User: How can an antibody grip a surface where greasy methionines lie beside charged side chains and exposed backbone? The target is a copper-binding protein.

Target sequence: MNLKIATALVLSLSTAGIARAEITVSEAYARAAMPSAPTGAIYMVLHNDGPEDDRLLAAESEIAAKTMLHGSSESAGGVMKMTGHAQGVVIPAGGSHAFAQGGDHVMLMGLTRSLEQGATVSLVLTFEQAGEMRLEVPVDLER

Starting antibody Fv: VH: DVQLQESGPGLVKPSQSLSLTCTVTGYFYARSYLLNWIRQFPGNKLEWMGYIYNGEIIQYNPSLKSRISITRDTSKNQFFLQLNSVTTEDTATYYCAIQRRNTYYWGQGTLVTVSA VL: DIVLTQSPTIMSVSPGEKVTLTCSASSSIYKNGLYWYQQKPGSSPKVWIYSASNLASGVPARFSGSGSGTSYSLTISSMEAEDAASYFCLQSSPDSDTFGGGTKLELK

Folding the sequences together gives this model.
Amino acid sequence: MNLKIATALVLSLSTAGIARAEITVSEAYARAAMPSAPTGAIYMVLHNDGPEDDRLLAAESEIAAKTMLHGSSESAGGVMKMTGHAQGVVIPAGGSHAFAQGGDHVMLMGLTRSLEQGATVSLVLTFEQAGEMRLEVPVDLER
Amino acid sequence: DVQLQESGPGLVKPSQSLSLTCTVTGYFYARSYLLNWIRQFPGNKLEWMGYIYNGEIIQYNPSLKSRISITRDTSKNQFFLQLNSVTTEDTATYYCAIQRRNTYYWGQGTLVTVSA
Amino acid sequence: DIVLTQSPTIMSVSPGEKVTLTCSASSSIYKNGLYWYQQKPGSSPKVWIYSASNLASGVPARFSGSGSGTSYSLTISSMEAEDAASYFCLQSSPDSDTFGGGTKLELK
């Protein structure tokens, strides 16, 4: 029985010329309580592959009159409070930050069209270090 | 179509409160709009005062935050401005406005003079 | 807090001339939150341009908007008499709105 040792040449795409890593996004989706609701939300996970903290300063979408980085905080008594993130949201170096149901989210206020299952929502994120990032976020009313 | 009309006293004395009502007529689903108050001073400078959205989210201009209140009454298609402790610097034309992304309706404005 | 500066305060322009109105922000703002309003005497303001460059419904094609960061402009390719009005820029953020001081555009 002859076992051939195949040397696989793995071509890695080198990013050796890039001086800095950037933010990546996973698990992004948009929803509302129903397709015709006037308010929607976007959830996602932001990953910072860079050597320094970054800060999400703003989120914007063409379908909303205002877009707010919104979330909850816990007081000393354990009471959940709905608040805006006027100072932005820190994404730690080498870490991540989740925008998840029951926590932080991107609030879409004054929607001009329905969020239909399978459609997409355009989202622009601006980071203090990474700059602008443009996303097409799928609507998923079942999550 | 939707129309907005401001109402309230045109003259208020210093140190008192200014109270205005915005009445909305026509077809109107209030939950889908940001409900704003804006004022325009003598000399035409505009100042956004605040909004209420969906009865739950309220934002005020930081310069007014200590003395402003915006509320609504969905049973009458009305929303309200209260500005406490007024001075002559609060003399302005007050507008209500409702907003979605591409849809805007402004009232005609009402002049409020703060004078002794 | 963001300050919007519009200059000049008054501009006189002949019919057919190109007009450029400027709006400078004290810090970088989003073009999606940048609006232009037109106001004629005796009337309430009307949204003229939204998201820095999109014309509101009914606005003539001779108008355009541009800019990013701290510098924005409204351009009229050829001045017409009906364009005489005051123009205000506004920045809209999640927790506040800020108006510029306005430019009064007059017909010569």

Advisor: It has to cover the nonpolar patches while giving partners to the polar groups it buries. Initially, the heavy chain (HC) lies against the target's Met68, Met107 and Met109, while the light chain (LC) offers hydrogen bonds and a salt bridge to target Lys66. All structures and binding effects here are computed, not measured. Numbering is sequential along each chain, and residues without an HC or LC label belong to the target.

User: The first round is HC Leu34→Ile + HC Ile57→Gln + HC Arg101→Glu + LC Asp95→Pro. The leucine touches Lys66, the isoleucine Met107 and Met109, and the arginine Glu62 through Ala64 and Thr112; the aspartate grazes Ala86. Is this a stronger binder than the parent, meaning the best design so far, or a weaker one?

Advisor: A weaker one, by prediction, so the starting design stays. No reliable pose emerges. Putting polar glutamine against the methionines may hurt, but the mutations cannot be judged separately.

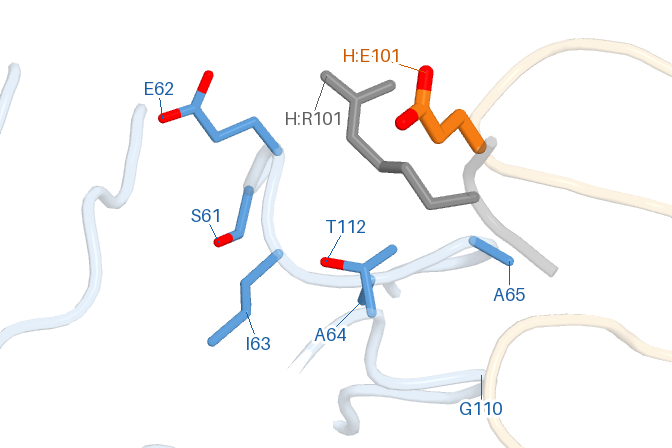
HC Arg101→Glu near Glu62, Ala64 and Thr112, with the old side chain gray, the new one orange and target residues blue. In every panel, a dashed line is a polar contact in that particular model; a bond that most other predictions lack is treated as absent in the text.

User: Take LC Lys31→Ile + LC Ser92→Arg + LC Asp95→Ala + LC Asp97→Pro. LC Lys31 has no stable contact and LC Asp95 grazes Ala86, while LC Ser92 hydrogen-bonds to Lys66 and LC Asp97 pairs with its charge. Would this variant be preferred?

Advisor: No, the parent is predicted to bind better. The variant's placement is uncertain, but removing an acid and adding a positive charge beside Lys66 plausibly disfavors burying that lysine.

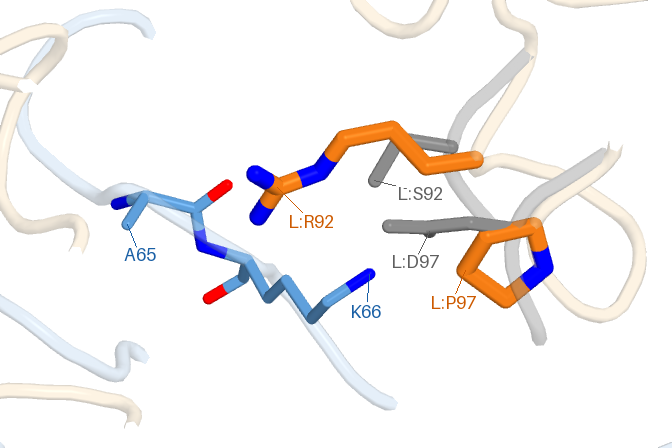
LC Ser92→Arg + LC Asp97→Pro, overlaid on the parent's pose near Ala65 and Lys66.

User: HC Arg101 hydrogen-bonds to the Glu62 backbone and lies against Glu62, Ile63, Ala64 and Thr112. Good or bad for binding: HC Arg101→Pro?

Advisor: Good, in the prediction, and it is carried forward. Proline rests on Ala64, Ala65 and Thr112. HC Gln99 gains contact with Lys66, while LC Asn32 loses Glu60. A compact ring probably suits these small residues and may stiffen the loop, outweighing the lost hydrogen bond.

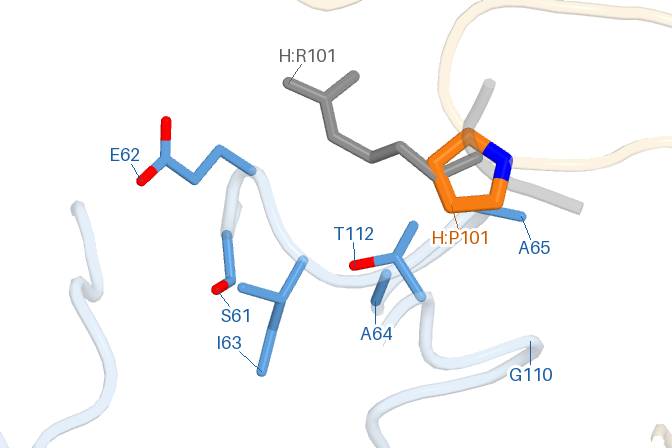
HC Arg101→Pro beside Glu62, Ala64, Ala65 and Thr112.

User: LC Asp95 only brushes Ala86. Evaluate LC Asp95→Tyr: better binder, worse binder, or equivalent?

Advisor: A far better predicted binder, and the new parent. Tyrosine fits against Met68, Gly84, His85 and Ala86, and hydrogen-bonds to the backbones of Leu69 and His85. Elsewhere, HC Tyr29 gains contact with Leu111, Thr112 and Arg113. The likely advantage is that an underused charge gives way to a residue that both covers nonpolar surface and satisfies backbone groups.

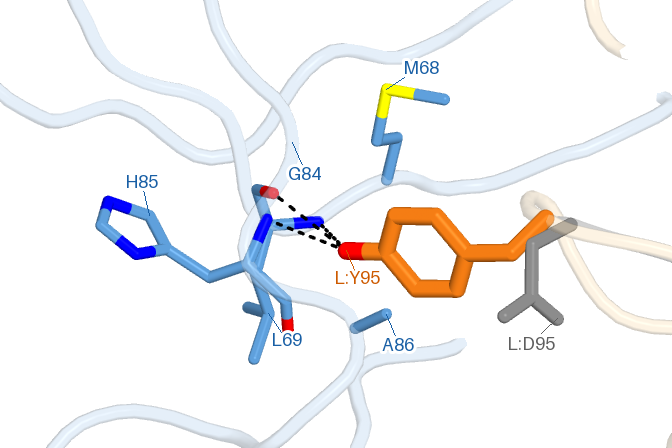
LC Asp95→Tyr with Met68, Leu69 and Gly84 through Ala86.

User: HC Asn54 skims Pro38 and Thr39. What is your verdict on HC Asn54→Ser: a help, a hindrance, or neither?

Advisor: Neither, really, as modelled, so the parent stays. Serine finds no lasting contact, and HC Tyr29 and HC Ala30 lose some of theirs. The asparagine's light touch apparently contributes little.

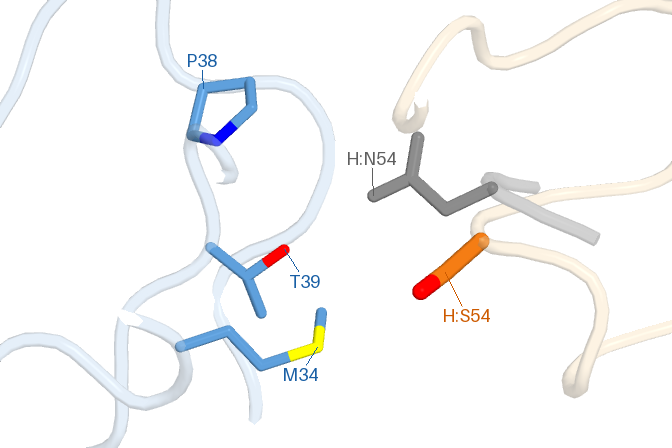
HC Asn54→Ser near Pro38 and Thr39.

User: Consider HC Arg31→Ser + HC Arg100→Val + HC Asn102→His + LC Tyr30→Arg. HC Arg31 and HC Asn102 have no stable contacts, HC Arg100 grazes Ala65, and LC Tyr30 touches Glu60 and Thr126. Is the change neutral for binding?

Advisor: No, it is predicted to be beneficial, and all four are kept. LC Arg30 forms a salt bridge with Glu60 and touches Ala58 and Thr126. HC Val100 meets Thr112, HC His102 hydrogen-bonds to the Glu62 backbone, and HC Ser31 stays unengaged. HC Tyr29 and HC Asn54 also gain hydrogen bonds, to the Ser36 backbone and Thr39 respectively. Charge pairing and closer packing may both help, though this round isolates neither.

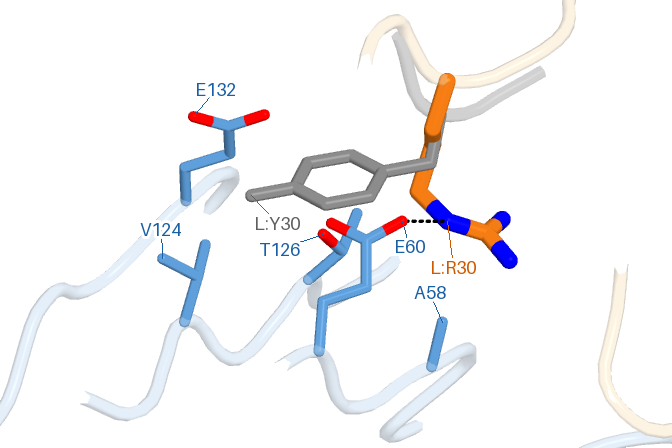
LC Tyr30→Arg beside Ala58, Glu60 and Thr126.

User: Next is HC Ala30→Leu + HC Leu34→Tyr + HC Tyr51→Gly + LC Asp97→Ser. HC Ala30 touches Pro38, HC Leu34 and HC Tyr51 both contact Lys66 and Met109, and LC Asp97 pairs with Lys66. Stronger than the parent, or weaker?

Advisor: Much weaker, by prediction, and it is dropped. There is no dependable pose, but losing both an aromatic wall and a countercharge probably disrupts the pocket around Lys66.

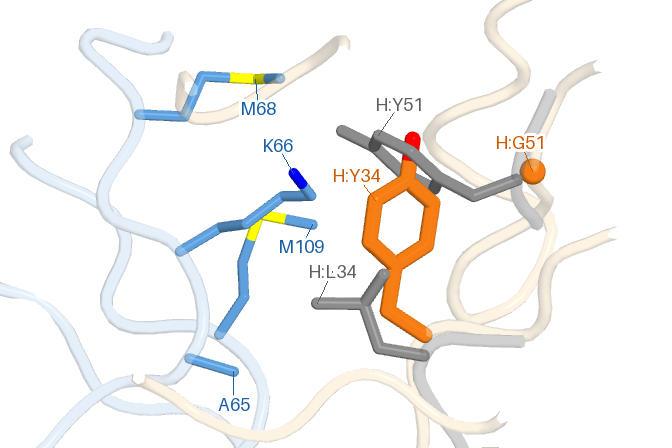
HC Leu34→Tyr + HC Tyr51→Gly, overlaid on the parent's pose near Lys66 and Met109.

User: HC Ala30 rests on Pro38. Would HC Ala30→Gly be preferred over the parent?

Advisor: No; neither is expected to bind better, and alanine stays. Glycine only brushes Ser36 and Pro38, suggesting that the methyl group adds little.

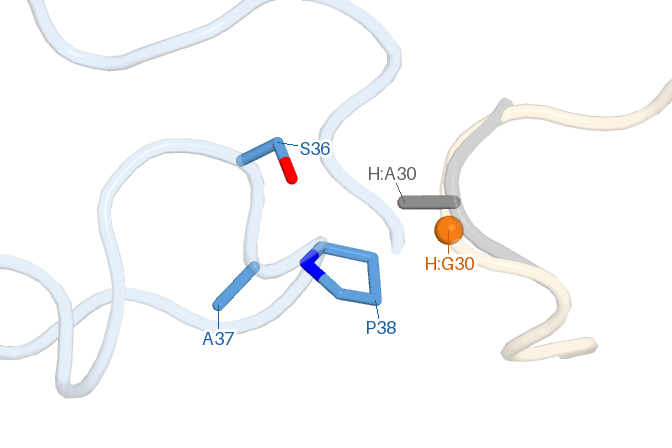
HC Ala30→Gly near Ser36, Ala37 and Pro38.

User: LC Pro94 sits against Thr67 and Met68. Good or bad for binding: LC Pro94→Ile?

Advisor: Very bad, as computed, so proline stays. Isoleucine touches Lys66 and Met68 but not Thr67, and HC Tyr29 loses its hold on Ser36 and its hydrogen bond to the Arg113 backbone. Proline may shape the loop that presents LC Tyr95 and LC Asp97.

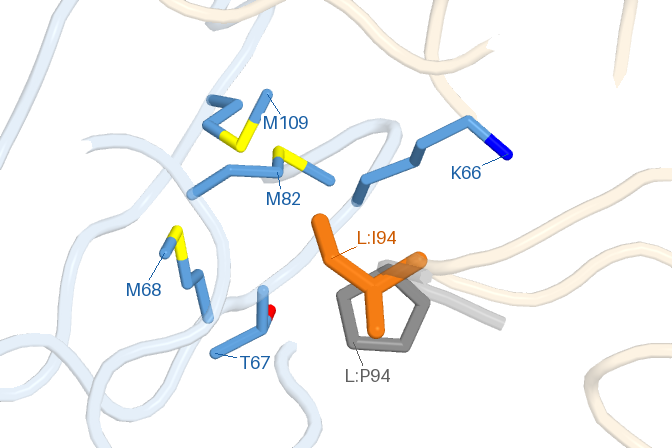
LC Pro94→Ile beside Lys66, Thr67 and Met68.

User: HC Ser32 contacts Pro38. Evaluate HC Ser32→Thr: better, worse, or equivalent?

Advisor: Equivalent in predicted binding, so it is not adopted. Threonine still touches Pro38, though the hydrogen bonds from HC Tyr29 to Arg113 and HC Asn54 to Thr39 disappear. The extra methyl seems merely tolerated.

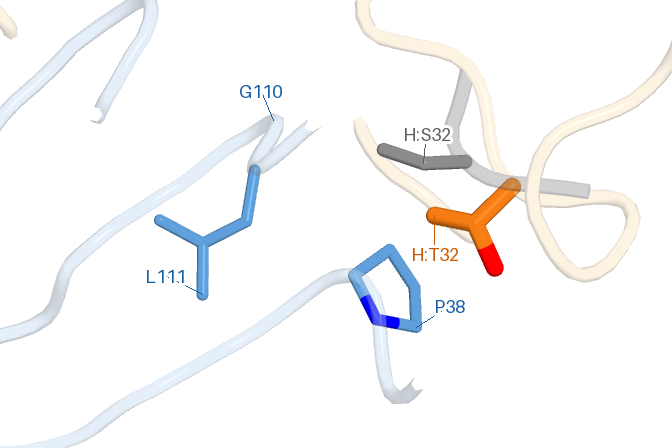
HC Ser32→Thr near Pro38, Gly110 and Leu111.

User: What about LC Pro94→Tyr, replacing the proline on Thr67 and Met68: a help, a hindrance, or neither?

Advisor: A large predicted hindrance, and the parent stands. Tyrosine reaches Met68 and Met109 but leaves Thr67, and HC Tyr29 suffers the same losses as with isoleucine. Since branched and aromatic replacements both fare badly, proline's compact shape or backbone constraint probably matters more than added nonpolar surface.

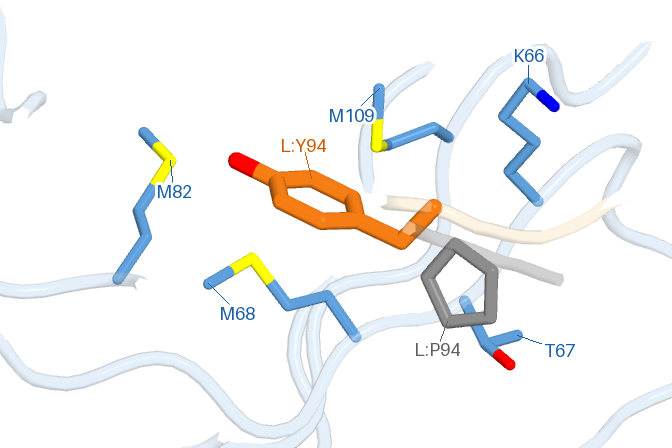
LC Pro94→Tyr with Thr67, Met68 and Met109.

User: Take HC Tyr29→His + HC Tyr53→Trp + HC Pro101→Ser + LC Asn32→Thr. HC Tyr29 spans Ser36, Pro38 and Leu111 through Ser114. HC Tyr53 touches Met109 and hydrogen-bonds to Thr39 and the Pro38 and Gly110 backbones. HC Pro101 covers Ile63 through Ala65 and Thr112, and LC Asn32 touches Glu60. Is this neutral?

Advisor: No, it is modelled as highly detrimental and is discarded. HC His29 has no stable contact, HC Trp53 packs without the tyrosine's hydrogen bonds, and HC Ser101 only grazes Ala65 and Thr112. LC Thr32 gains a hydrogen bond to Glu60, apparently too little to offset the combined losses.

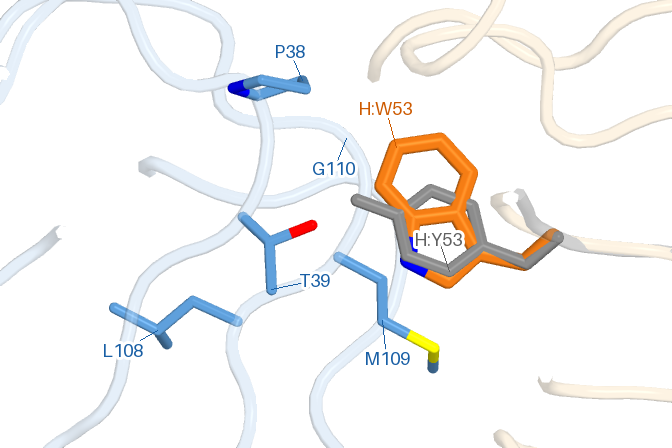
HC Tyr53→Trp beside Pro38, Thr39, Met109 and Gly110.

User: HC His102 hydrogen-bonds to the Glu62 backbone. Does the reversion HC His102→Asn give a stronger binder or a weaker one?

Advisor: Neither; predicted binding is equivalent, and histidine stays. The hydrogen bond goes, as does HC Ile57's contact with Met68. The gain when histidine arrived therefore probably owes more to the accompanying mutations.

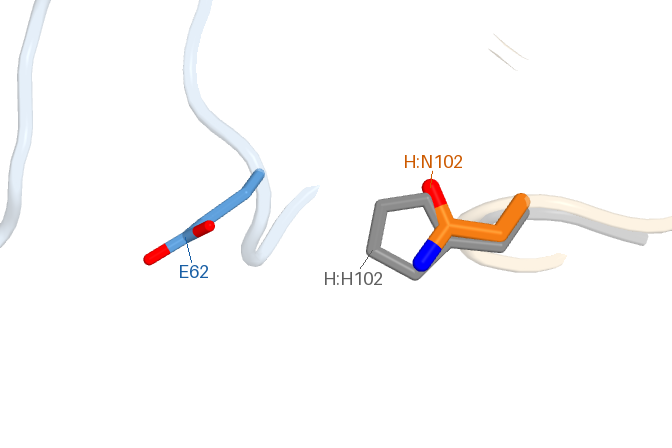
HC His102→Asn near Glu62.

User: Would HC Ser32→Asn, changing the serine against Pro38, be preferred over the parent?

Advisor: No; neither is computed to bind better, so serine remains. Asparagine keeps the Pro38 contact, while HC Asn54 loses its hydrogen bond to Thr39. This position seems to accept various small polar residues.

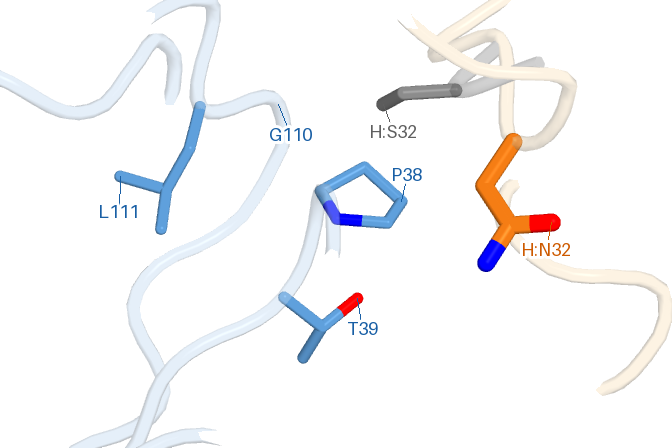
HC Ser32→Asn near Pro38, Thr39 and Gly110.

User: Consider HC Tyr29→Leu + HC Ser32→Gly + HC Tyr53→Lys + LC Ser92→Lys. Both tyrosines hydrogen-bond to the target loops around Pro38 and Leu111, HC Ser32 touches Pro38, and LC Ser92 hydrogen-bonds to Lys66. A help, a hindrance, or neither?

Advisor: A severe hindrance, by prediction, and it is not kept. No trustworthy pose results. Losing the tyrosines' hydrogen bonds and placing a positive charge beside Lys66 are both plausible causes.

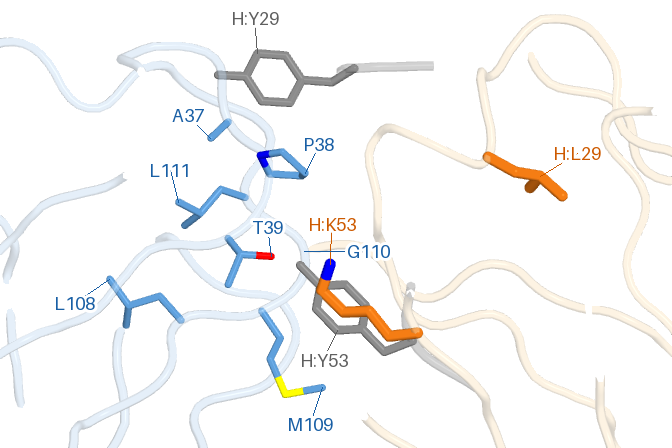
HC Tyr29→Leu + HC Tyr53→Lys, overlaid on the parent's pose near Pro38, Met109 and Leu111.

User: Take HC Ser32→Thr + HC Leu34→Gln + HC Tyr53→Phe + HC Val100→Tyr. The serine touches Pro38, the leucine Lys66 and Met109, and the valine Thr112; HC Tyr53 lies on Met109 and hydrogen-bonds to Pro38, Thr39 and Gly110. Is this neutral for binding?

Advisor: No, it is predicted to be strongly detrimental, with no reliable pose, so the parent stays. HC Ser32→Thr is neutral alone, which points toward the others: a lost hydroxyl, a polar replacement for leucine, or crowding at Thr112.

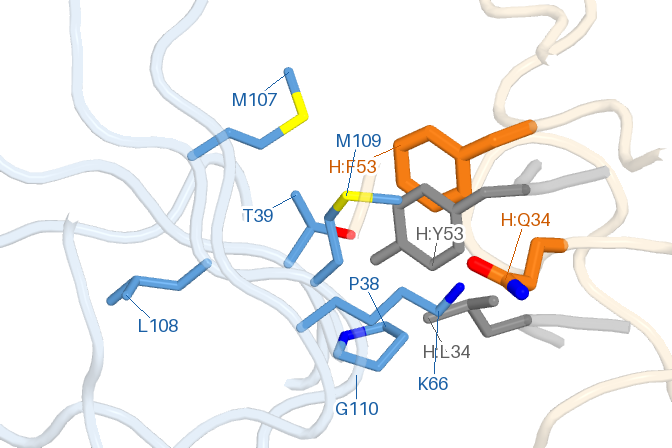
HC Tyr53→Phe + HC Leu34→Gln with Pro38, Thr39, Lys66 and Met109.

User: Which design is best overall?

Advisor: The one carrying HC Arg31→Ser + HC Arg100→Val + HC Arg101→Pro + HC Asn102→His + LC Tyr30→Arg + LC Asp95→Tyr. It is predicted to bind far better than the start, with a confidently modelled interface.

Its sequence: VH: DVQLQESGPGLVKPSQSLSLTCTVTGYFYASSYLLNWIRQFPGNKLEWMGYIYNGEIIQYNPSLKSRISITRDTSKNQFFLQLNSVTTEDTATYYCAIQVPHTYYWGQGTLVTVSA VL: DIVLTQSPTIMSVSPGEKVTLTCSASSSIRKNGLYWYQQKPGSSPKVWIYSASNLASGVPARFSGSGSGTSYSLTISSMEAEDAASYFCLQSSPYSDTFGGGTKLELK

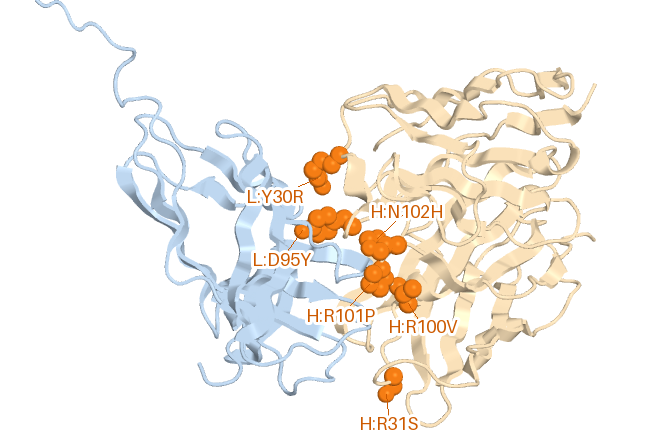
The whole final complex, with the target pale blue, the binder pale orange and side chains that differ from the start as orange spheres.

User: What does this target want from a binder?

Advisor: The predictions most clearly favor LC Tyr95, covering Met68 and hydrogen-bonding to nearby backbone, LC Pro94 beside it, and compact HC Pro101 against Ala64, Ala65 and Thr112. Single mutations support each.

Contacts and grouped mutations suggest the rest. HC Tyr29 and HC Tyr53 combine ring packing with hydrogen bonds to the target's backbone. HC Leu34, HC Tyr51 and HC Ile57 give the methionines nonpolar cover, and HC Val100 fits against Thr112. LC Ser92 and LC Asp97 satisfy Lys66, while LC Arg30 pairs with Glu60.

HC positions 30, 32, 54 and 102 tolerate the modest single changes tried, without predicted gain. The predictions argue against bulky replacements for LC Pro94 and, less directly, against removing the hydrogen-bonding tyrosines, taking away Lys66's countercharge or putting positive charge beside it.